# Nanobody design against an EscE/YscE/SsaE family co-chaperone

The target was an EscE/YscE/SsaE family type III secretion system needle protein co-chaperone from Candidatus Competibacteraceae.

Target sequence: MTSPQTAHCFPLEDELQADGQGVLRRLLLEDLSQQAAQIKRVLDGGVAPAEFERVYNLHNAINAAATVVEKVWQRFHPA

Starting nanobody, numbered sequentially: DVQLQASGGGSVQAGGSLRLSCVASQNILSMIWLGWYRQVPGSQRERVALIVGGRTDLAGSVEGRFTISRDNAKNSIYLQMNNLKPEDSAVYYCRAASDKAYWGQGTQVTVSS

Predicted starting complex, target first:
């Protein structure tokens, strides 16, 4: 059972705010993209029915995290 | 909560080397990113090095001289500092982040001419 977290302050917000050159953003997005690709290969190769929902939810969570990283960074560094 | 204990600072002459260590009270595999920062009095903390997954980055001012690494079995993060310059003198802090961000208490590095 996962507990919902109240989003008072995304724990990376201060670091993403300080990340003017986008180094932290790039490293995070590259890592998340690699993780998503690995999970997708698992899903495409088939998972046991008992594991499918867990693996699928993990894939969705990784993609959502990538979206959050990009949106938070852009909020502090508008073009 | 994760506790971070930084150590390995000291006084060295320019051109010398130091290795900083940071031991975490919990498994560092669960951390989103790990890093080393430094601060001189009157300035903001500056990011020196990062690890995110298997990827690392070093600030331009220390690239080629410093190396960040980790030992997951020892729950430890390291900063190897070579060819130290007086400009590297600072309090060095390790940081680990997951759903929360944690700081070590810092270790002083002093580089004399």
């Amino acid at each position: 059972m996962t507990s919902p977290q109240t989003a008072h302050c995304f724990p990376l917000e201060d670091e993403l705010q300080a990340d003017g050159q986008g180094v932290l953003r790039r490293l995070l997005l590259e890592d998340l993209s690699q993780q998503a690709a690995q999970i997708k290969r698992v899903l495409d190769g088939g998972v046991a029915p008992a594991e499918f929902e867990r693996v699928y939810n993990l894939h969705n969570a990784i993609n959502a995290a990538a979206t959050v990283v990009e949106k938070v960074w852009q909020r502090f560094h508008p073009a | 909560d994760v506790q971070l204990q930084a150590s390995g600072g000291g006084s060295v002459q320019a051109g010398g080397s130091l290795r900083l260590s940071c031991v975490a009270s919990q498994n560092i595999l669960s951390m989103i990113w790990l890093g080393w920062y430094r601060q001189v009095p009157g300035s903001q903390r500056e990011r020196v090095a990062l690890i995110v997954g298997g990827r690392t980055d070093l600030a331009g001012s220390v690239e080629g001289r410093f190396t960040i690494s980790r030992d997951n079995a020892k729950n430890s993060i390291y900063l190897q500092m070579n060819n130290l310059k007086p400009e590297d003198s600072a309090v060095y802090y390790c940081r680990a982040a997951s759903d929360k961000a944690y700081w070590g208490q810092g270790t002083q590095v002093t580089v004399s001419s």

All structures and changes in binding described here were computed, not measured.

## CDR3 and CDR2 around the target's charged residues

The first candidate, R95Y, replaced a binder CDR3 arginine that lay against target E15 and formed a salt bridge with it. The predicted effect was negative, and no reliable pose emerged. Tyrosine cannot supply the positive charge that probably suited this glutamate.

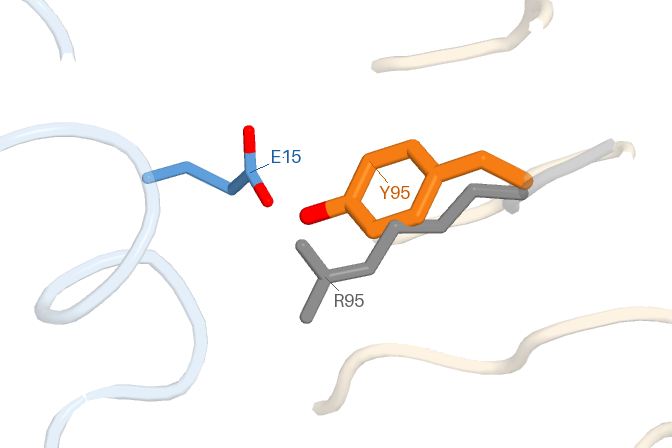
R95Y overlaid on the earlier pose near target E15, with the old side chain gray, the new one orange and target residues blue. These views use one predicted model apiece and draw its polar contacts as dashes; some don't hold up in repeat predictions, and the text doesn't count them.

D99N removed the charge from a CDR3 residue that only grazed target P11. Predicted binding was essentially unchanged, so the starting design remained the running best. The asparagine brushed target C9, F10 and P11, apparently too lightly to matter.

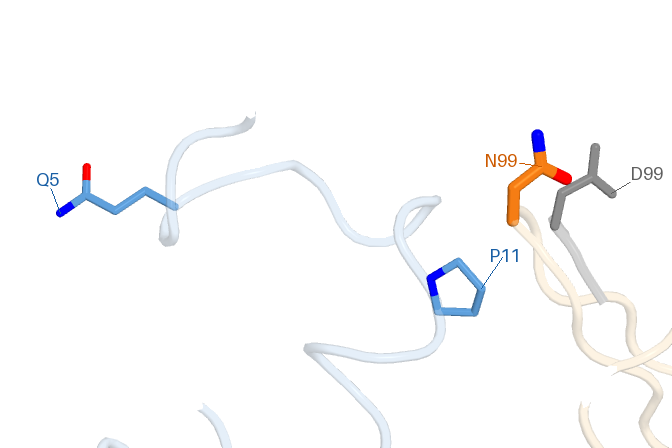
D99N with target Q5 and P11.

R55A+D99I changed that same peripheral aspartate along with a CDR2 arginine, which rested on target L27 and E30 and hydrogen-bonded to Q34. The pair was computed to be unfavorable and gave no dependable pose. Alanine cannot make that hydrogen bond, though the isoleucine may have shared the blame.

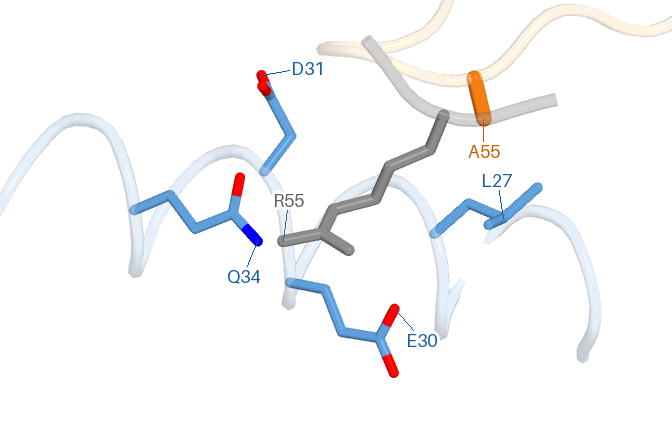
R55A with target L27, E30, D31 and Q34.

L50Y+G53S enlarged two CDR2 residues, a leucine seated on target L24 and L27 and a glycine just reaching target D31. This was expected to hurt, and the binding position became uncertain. Tyrosine may have crowded the leucines, or the loop may have needed glycine's flexibility.

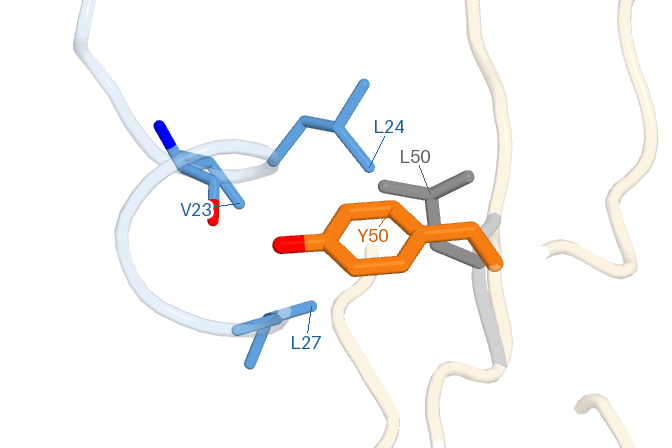
L50Y overlaid on the earlier pose, with target V23, L24 and L27.

In R95G+K100G, CDR3 gave up both its partner for target E15 and a lysine that skimmed target P11. The predicted effect was negative, with no settled pose. Loss of the salt bridge was again a plausible cause, and two glycines could also have loosened the loop.

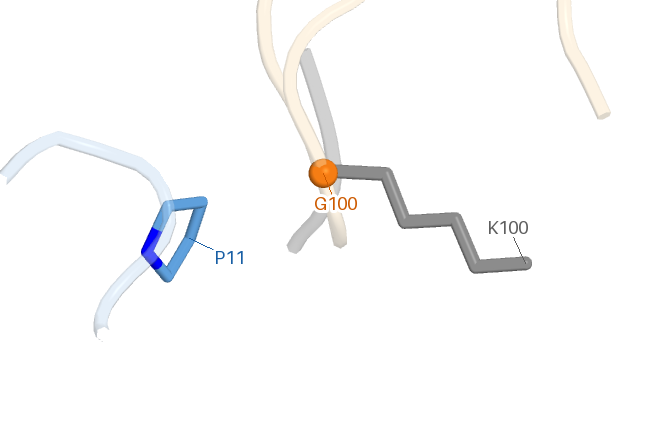
K100G overlaid on the earlier pose, with target P11.

R55N+A101P shortened the arginine spanning target L27, E30 and Q34, and replaced a CDR3 alanine at the edge of target P11. The combination was computed to be favorable and became the running best. Binder N55 kept only the hydrogen bond to target Q34, binder P101 grazed target E15, and framework Y37 lost its hydrogen bond to that glutamate. These contacts did not explain the gain, although proline may have steadied CDR3.

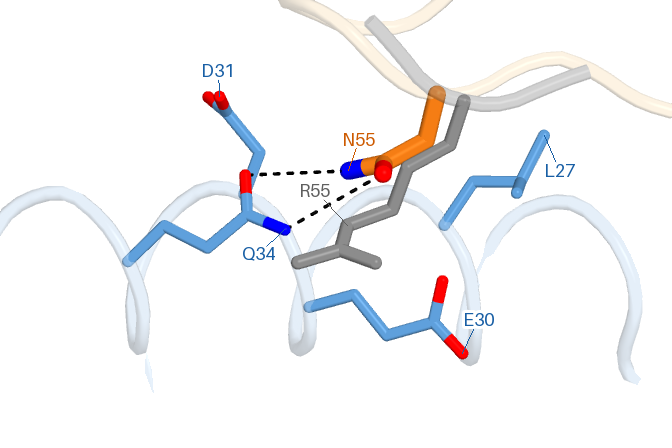
R55N with target L27, E30, D31 and Q34.

## CDR2 and CDR1 over the target's leucines

V52N+D57F altered two CDR2 residues. The valine sat against target L27, L28 and D31, while the aspartate now lay on target V23 and L27 and formed a salt bridge with R26. The predicted effect was strongly negative, and the complex could not be placed with confidence. A polar amide probably suited the leucines poorly, and phenylalanine could not pair with the arginine's charge.

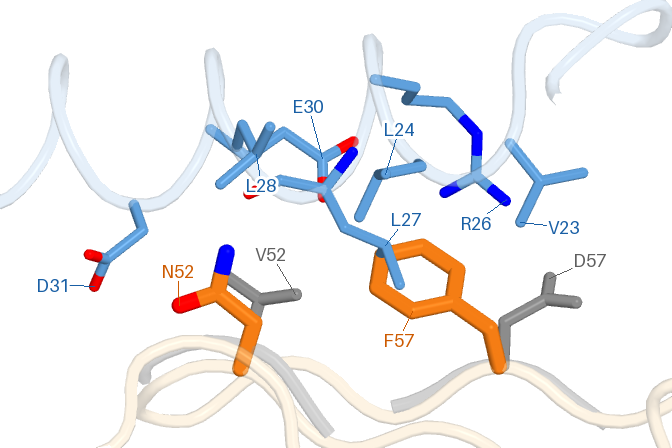
V52N+D57F overlaid on the earlier pose, with target V23, L24, R26, L27, L28, E30 and D31.

V52W+D57W put tryptophans at the same two positions flanking target L27. This was expected to hurt badly, and it too lacked a reliable pose. The large rings may not have fitted against the helix, however hydrophobic they were.

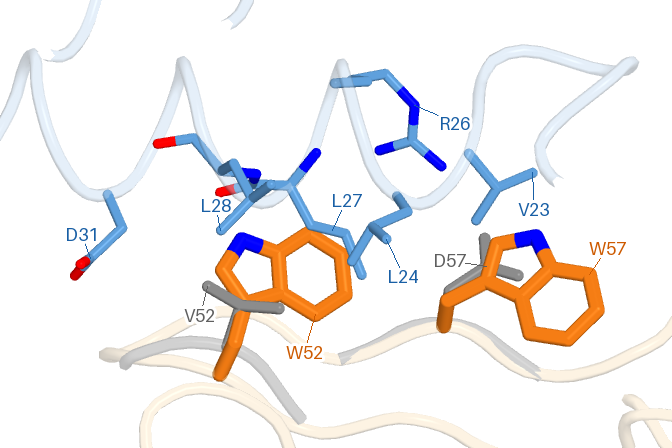
V52W+D57W overlaid on the earlier pose, with target V23, L24, R26, L27, L28 and D31.

W33F+G54S shrank a CDR1 ring resting on target L12, E15 and L24, and changed a CDR2 glycine that lightly met target D31. The predicted effect was positive, and both mutations entered the running best. Binder F33 retained all three partners, while S54 brushed target D31 and Q34. The smaller ring may have fitted more comfortably, but neither mutation was tested alone.

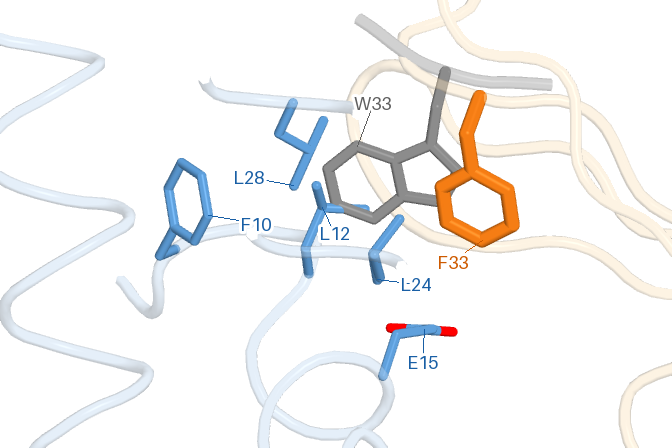
W33F with target F10, L12, E15, L24 and L28.

L50F+S54D replaced the binder leucine on target L24 and L27 and the new serine near target D31 and Q34. It was computed to be unfavorable. Binder F50 still met both leucines, but D54 made no lasting contact, perhaps repelled by target D31. Binder N55 traded its hydrogen bond to target Q34 for packing against L27, and binder A97 settled against target L12. The salt bridge from binder D57 to target R26 disappeared, suggesting that CDR2 had shifted.

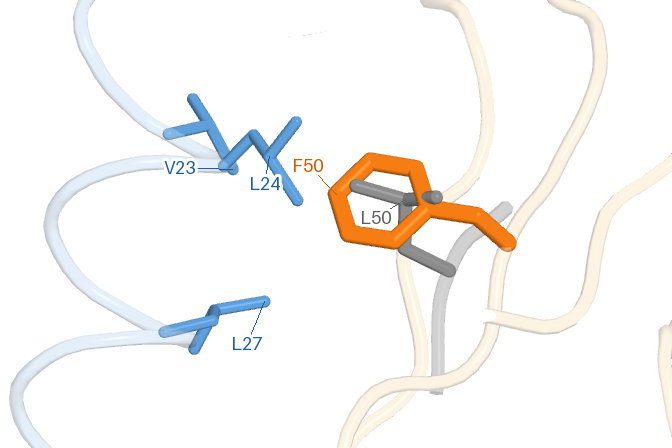
L50F with target V23, L24 and L27.

V52T exchanged one methyl group for a hydroxyl in the valine contacting target L27, L28 and D31. The predicted effect was large and negative. Threonine stayed against L27 and hydrogen-bonded to its backbone, but lost the other two partners. Since the size hardly changed, this site appeared to need nonpolar packing more than an extra hydrogen bond.

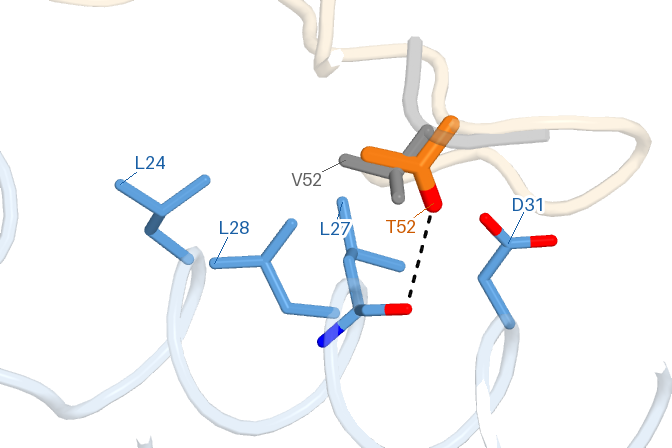
V52T with target L24, L27, L28 and D31.

F33E put an acid in place of the ring covering target L12, E15 and L24. This was expected to hurt considerably. The glutamate made only glancing contact with E15 and L24, probably because it covered the leucines poorly and brought like charges together.

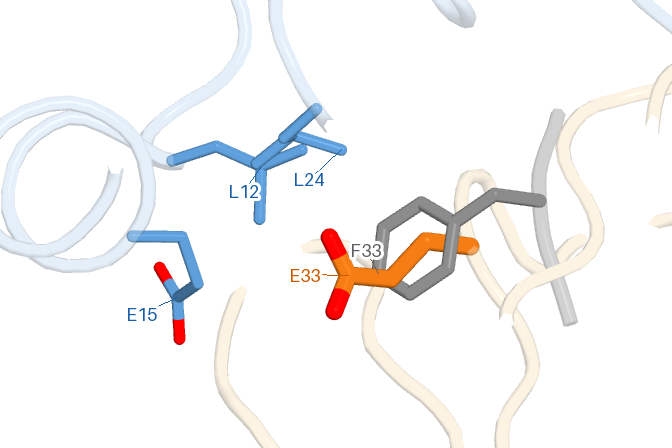
F33E with target L12, E15 and L24.

## CDR3 near target P11 and E15, with CDR2 partners

L50F+R95K enlarged the leucine on target L24 and L27 and swapped the arginine paired with target E15 for lysine. The result was computed to be unfavorable. Binder F50 kept both leucines, K95 preserved the salt bridge, and Y37 regained its packing and hydrogen bond with target E15. As in the earlier L50F candidate, binder N55 moved against target L27, and the links to target Q34 and R26 were lost. That repetition pointed toward the phenylalanine, without clearing the lysine.

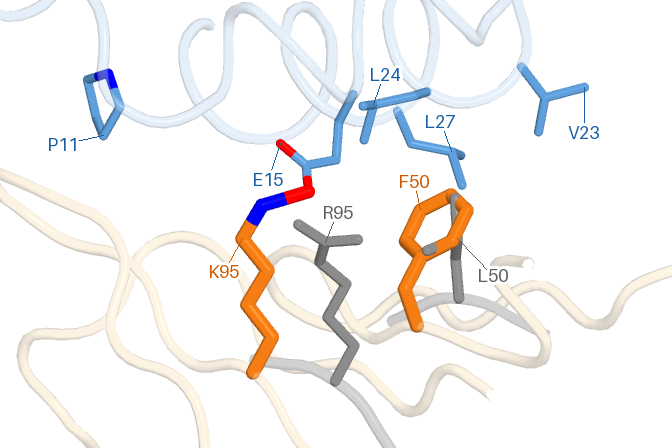
L50F+R95K with target P11, E15, V23, L24 and L27.

G53D+S98L changed a CDR2 glycine bordering target D31 and a CDR3 serine bordering target P11. The predicted effect was sharply negative, leaving no trustworthy pose. The new aspartate may have repelled D31 or strained the loop, though the leucine's part was unknown.

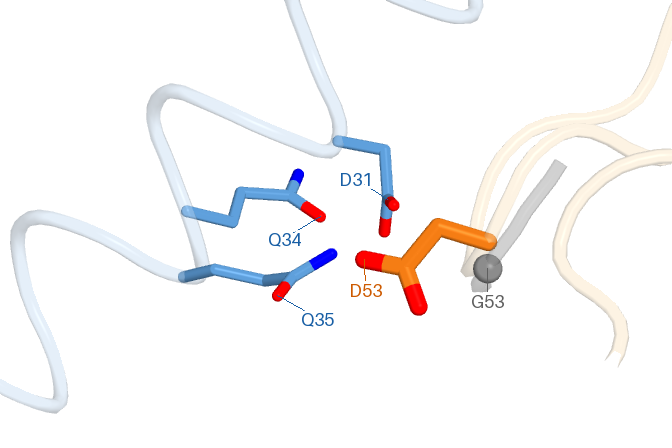
G53D overlaid on the earlier pose, with target D31, Q34 and Q35.

A97L extended a CDR3 alanine that scarcely reached target L12. It was computed to be highly favorable and joined the running best. The leucine nestled against target P11, L12 and E15, apparently filling space that alanine had left open. The gain came even though binder I32 and F33 stopped packing against target L12 and framework R47 lost its salt bridge to target D19.

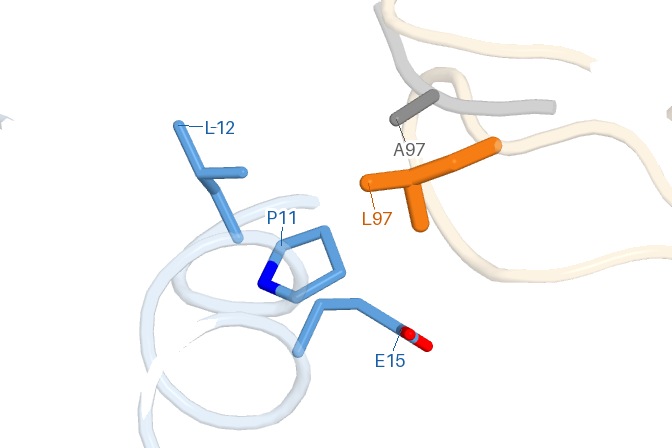
A97L with target P11, L12 and E15.

## Binder position 57 beside target R26

L34M+D57G changed a CDR1 leucine with no stable target contact and the aspartate that met target V23, L27 and R26. The predicted effect was neutral, and the running best stood. Methionine stayed off the interface, and glycine only skimmed the three former partners. Binder R47 left target V23 and recovered its salt bridge to D19, which may have offset the one lost to R26.

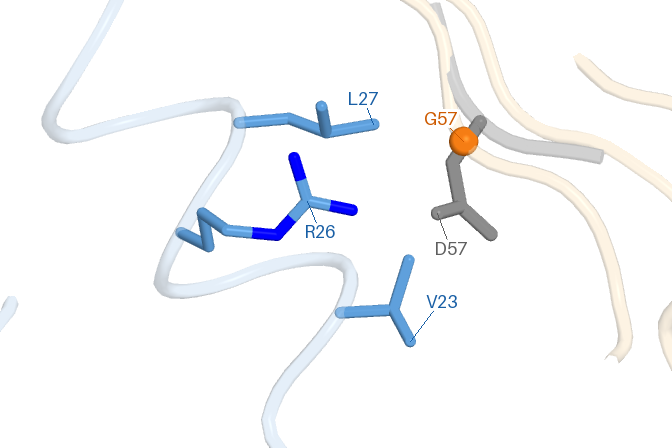
D57G with target V23, R26 and L27.

F33D+D57S replaced that aspartate again, together with the ring now resting on target E15 and L24. The pair was expected to hurt severely. Binder D33 only grazed target L24, S57 kept just target L27, and L97 lost its packing against target L12. Binder R47 again moved from target V23 to D19. Given the F33E result, the acid at position 33 was the likelier cause.

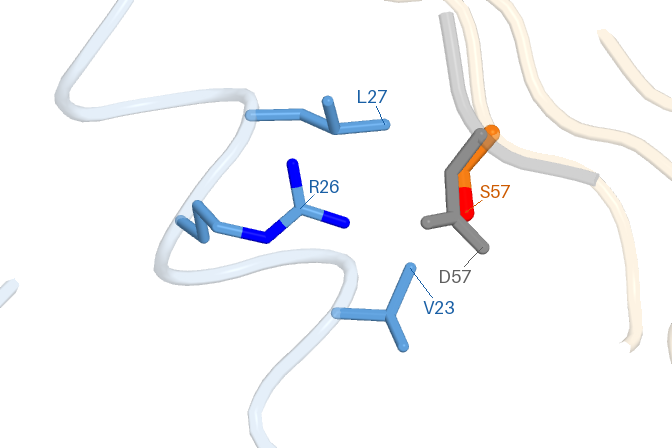
D57S with target V23, R26 and L27.

D57G+K100R removed the partner of target R26 and changed the lysine at the fringe of target P11. The predicted effect was negative. Binder G57 made only faint contacts and R100 still just brushed P11, while binder R47 made the same switch to target D19 and S54 gained a hydrogen bond to target Q34. Because D57G had been tolerated alongside L34M, the accompanying mutation seemed to matter, but the contacts did not show why.

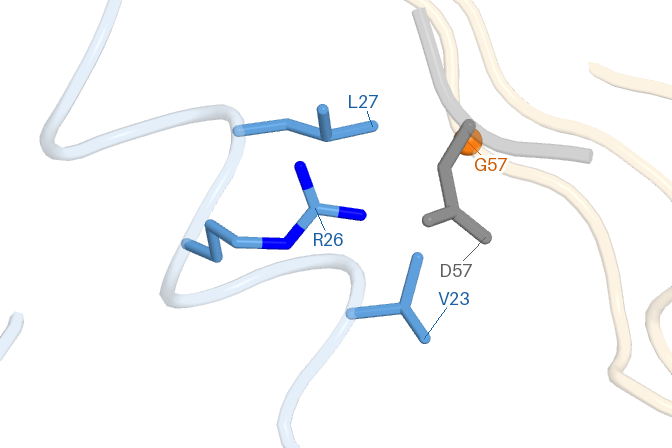
D57G with target V23, R26 and L27.

## The interface as a whole

The best design overall carried W33F+G54S+R55N+A97L+A101P. It had a confidently modelled interface and was computed to be far more favorable than the start.

Final sequence: DVQLQASGGGSVQAGGSLRLSCVASQNILSMIFLGWYRQVPGSQRERVALIVGSNTDLAGSVEGRFTISRDNAKNSIYLQMNNLKPEDSAVYYCRALSDKPYWGQGTQVTVSS

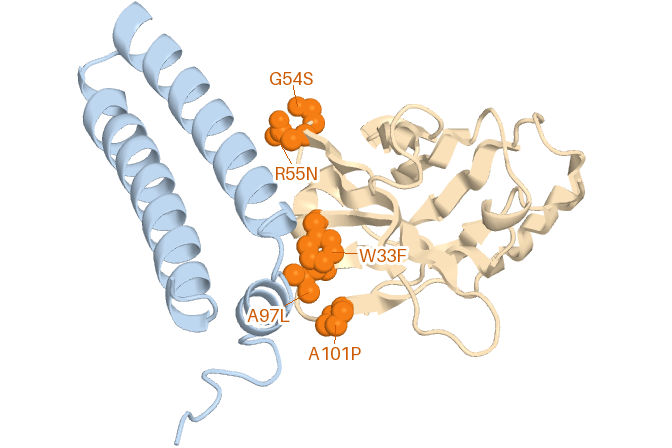
The final complex, with the target pale blue, the binder pale orange and side chains that differ from the start as orange spheres.

The predictions favored well-fitted nonpolar side chains over the target's helical leucines. Binder L97, against target P11, L12 and E15, was the only gain traced to a single mutation. The other central contacts were binder F33 on target E15 and L24, binder L50 on target L24 and L27, and binder V52 on target L27, L28 and D31.

Around this core, the predictions favored keeping binder R95 as a positive partner for target E15, and N55 as a hydrogen-bonding partner for target Q34. Binder D57 paired with target R26, although that salt bridge was dispensable in one candidate.

The changes to avoid, on these predictions, were acids at binder position 33 and polar residues at 52, even one as close to valine as threonine. Aromatic rings at 50, 52 or 57, acids at 53 or 54 near target D31, and replacements of G53 in general also fared poorly, though all were tested only alongside other mutations.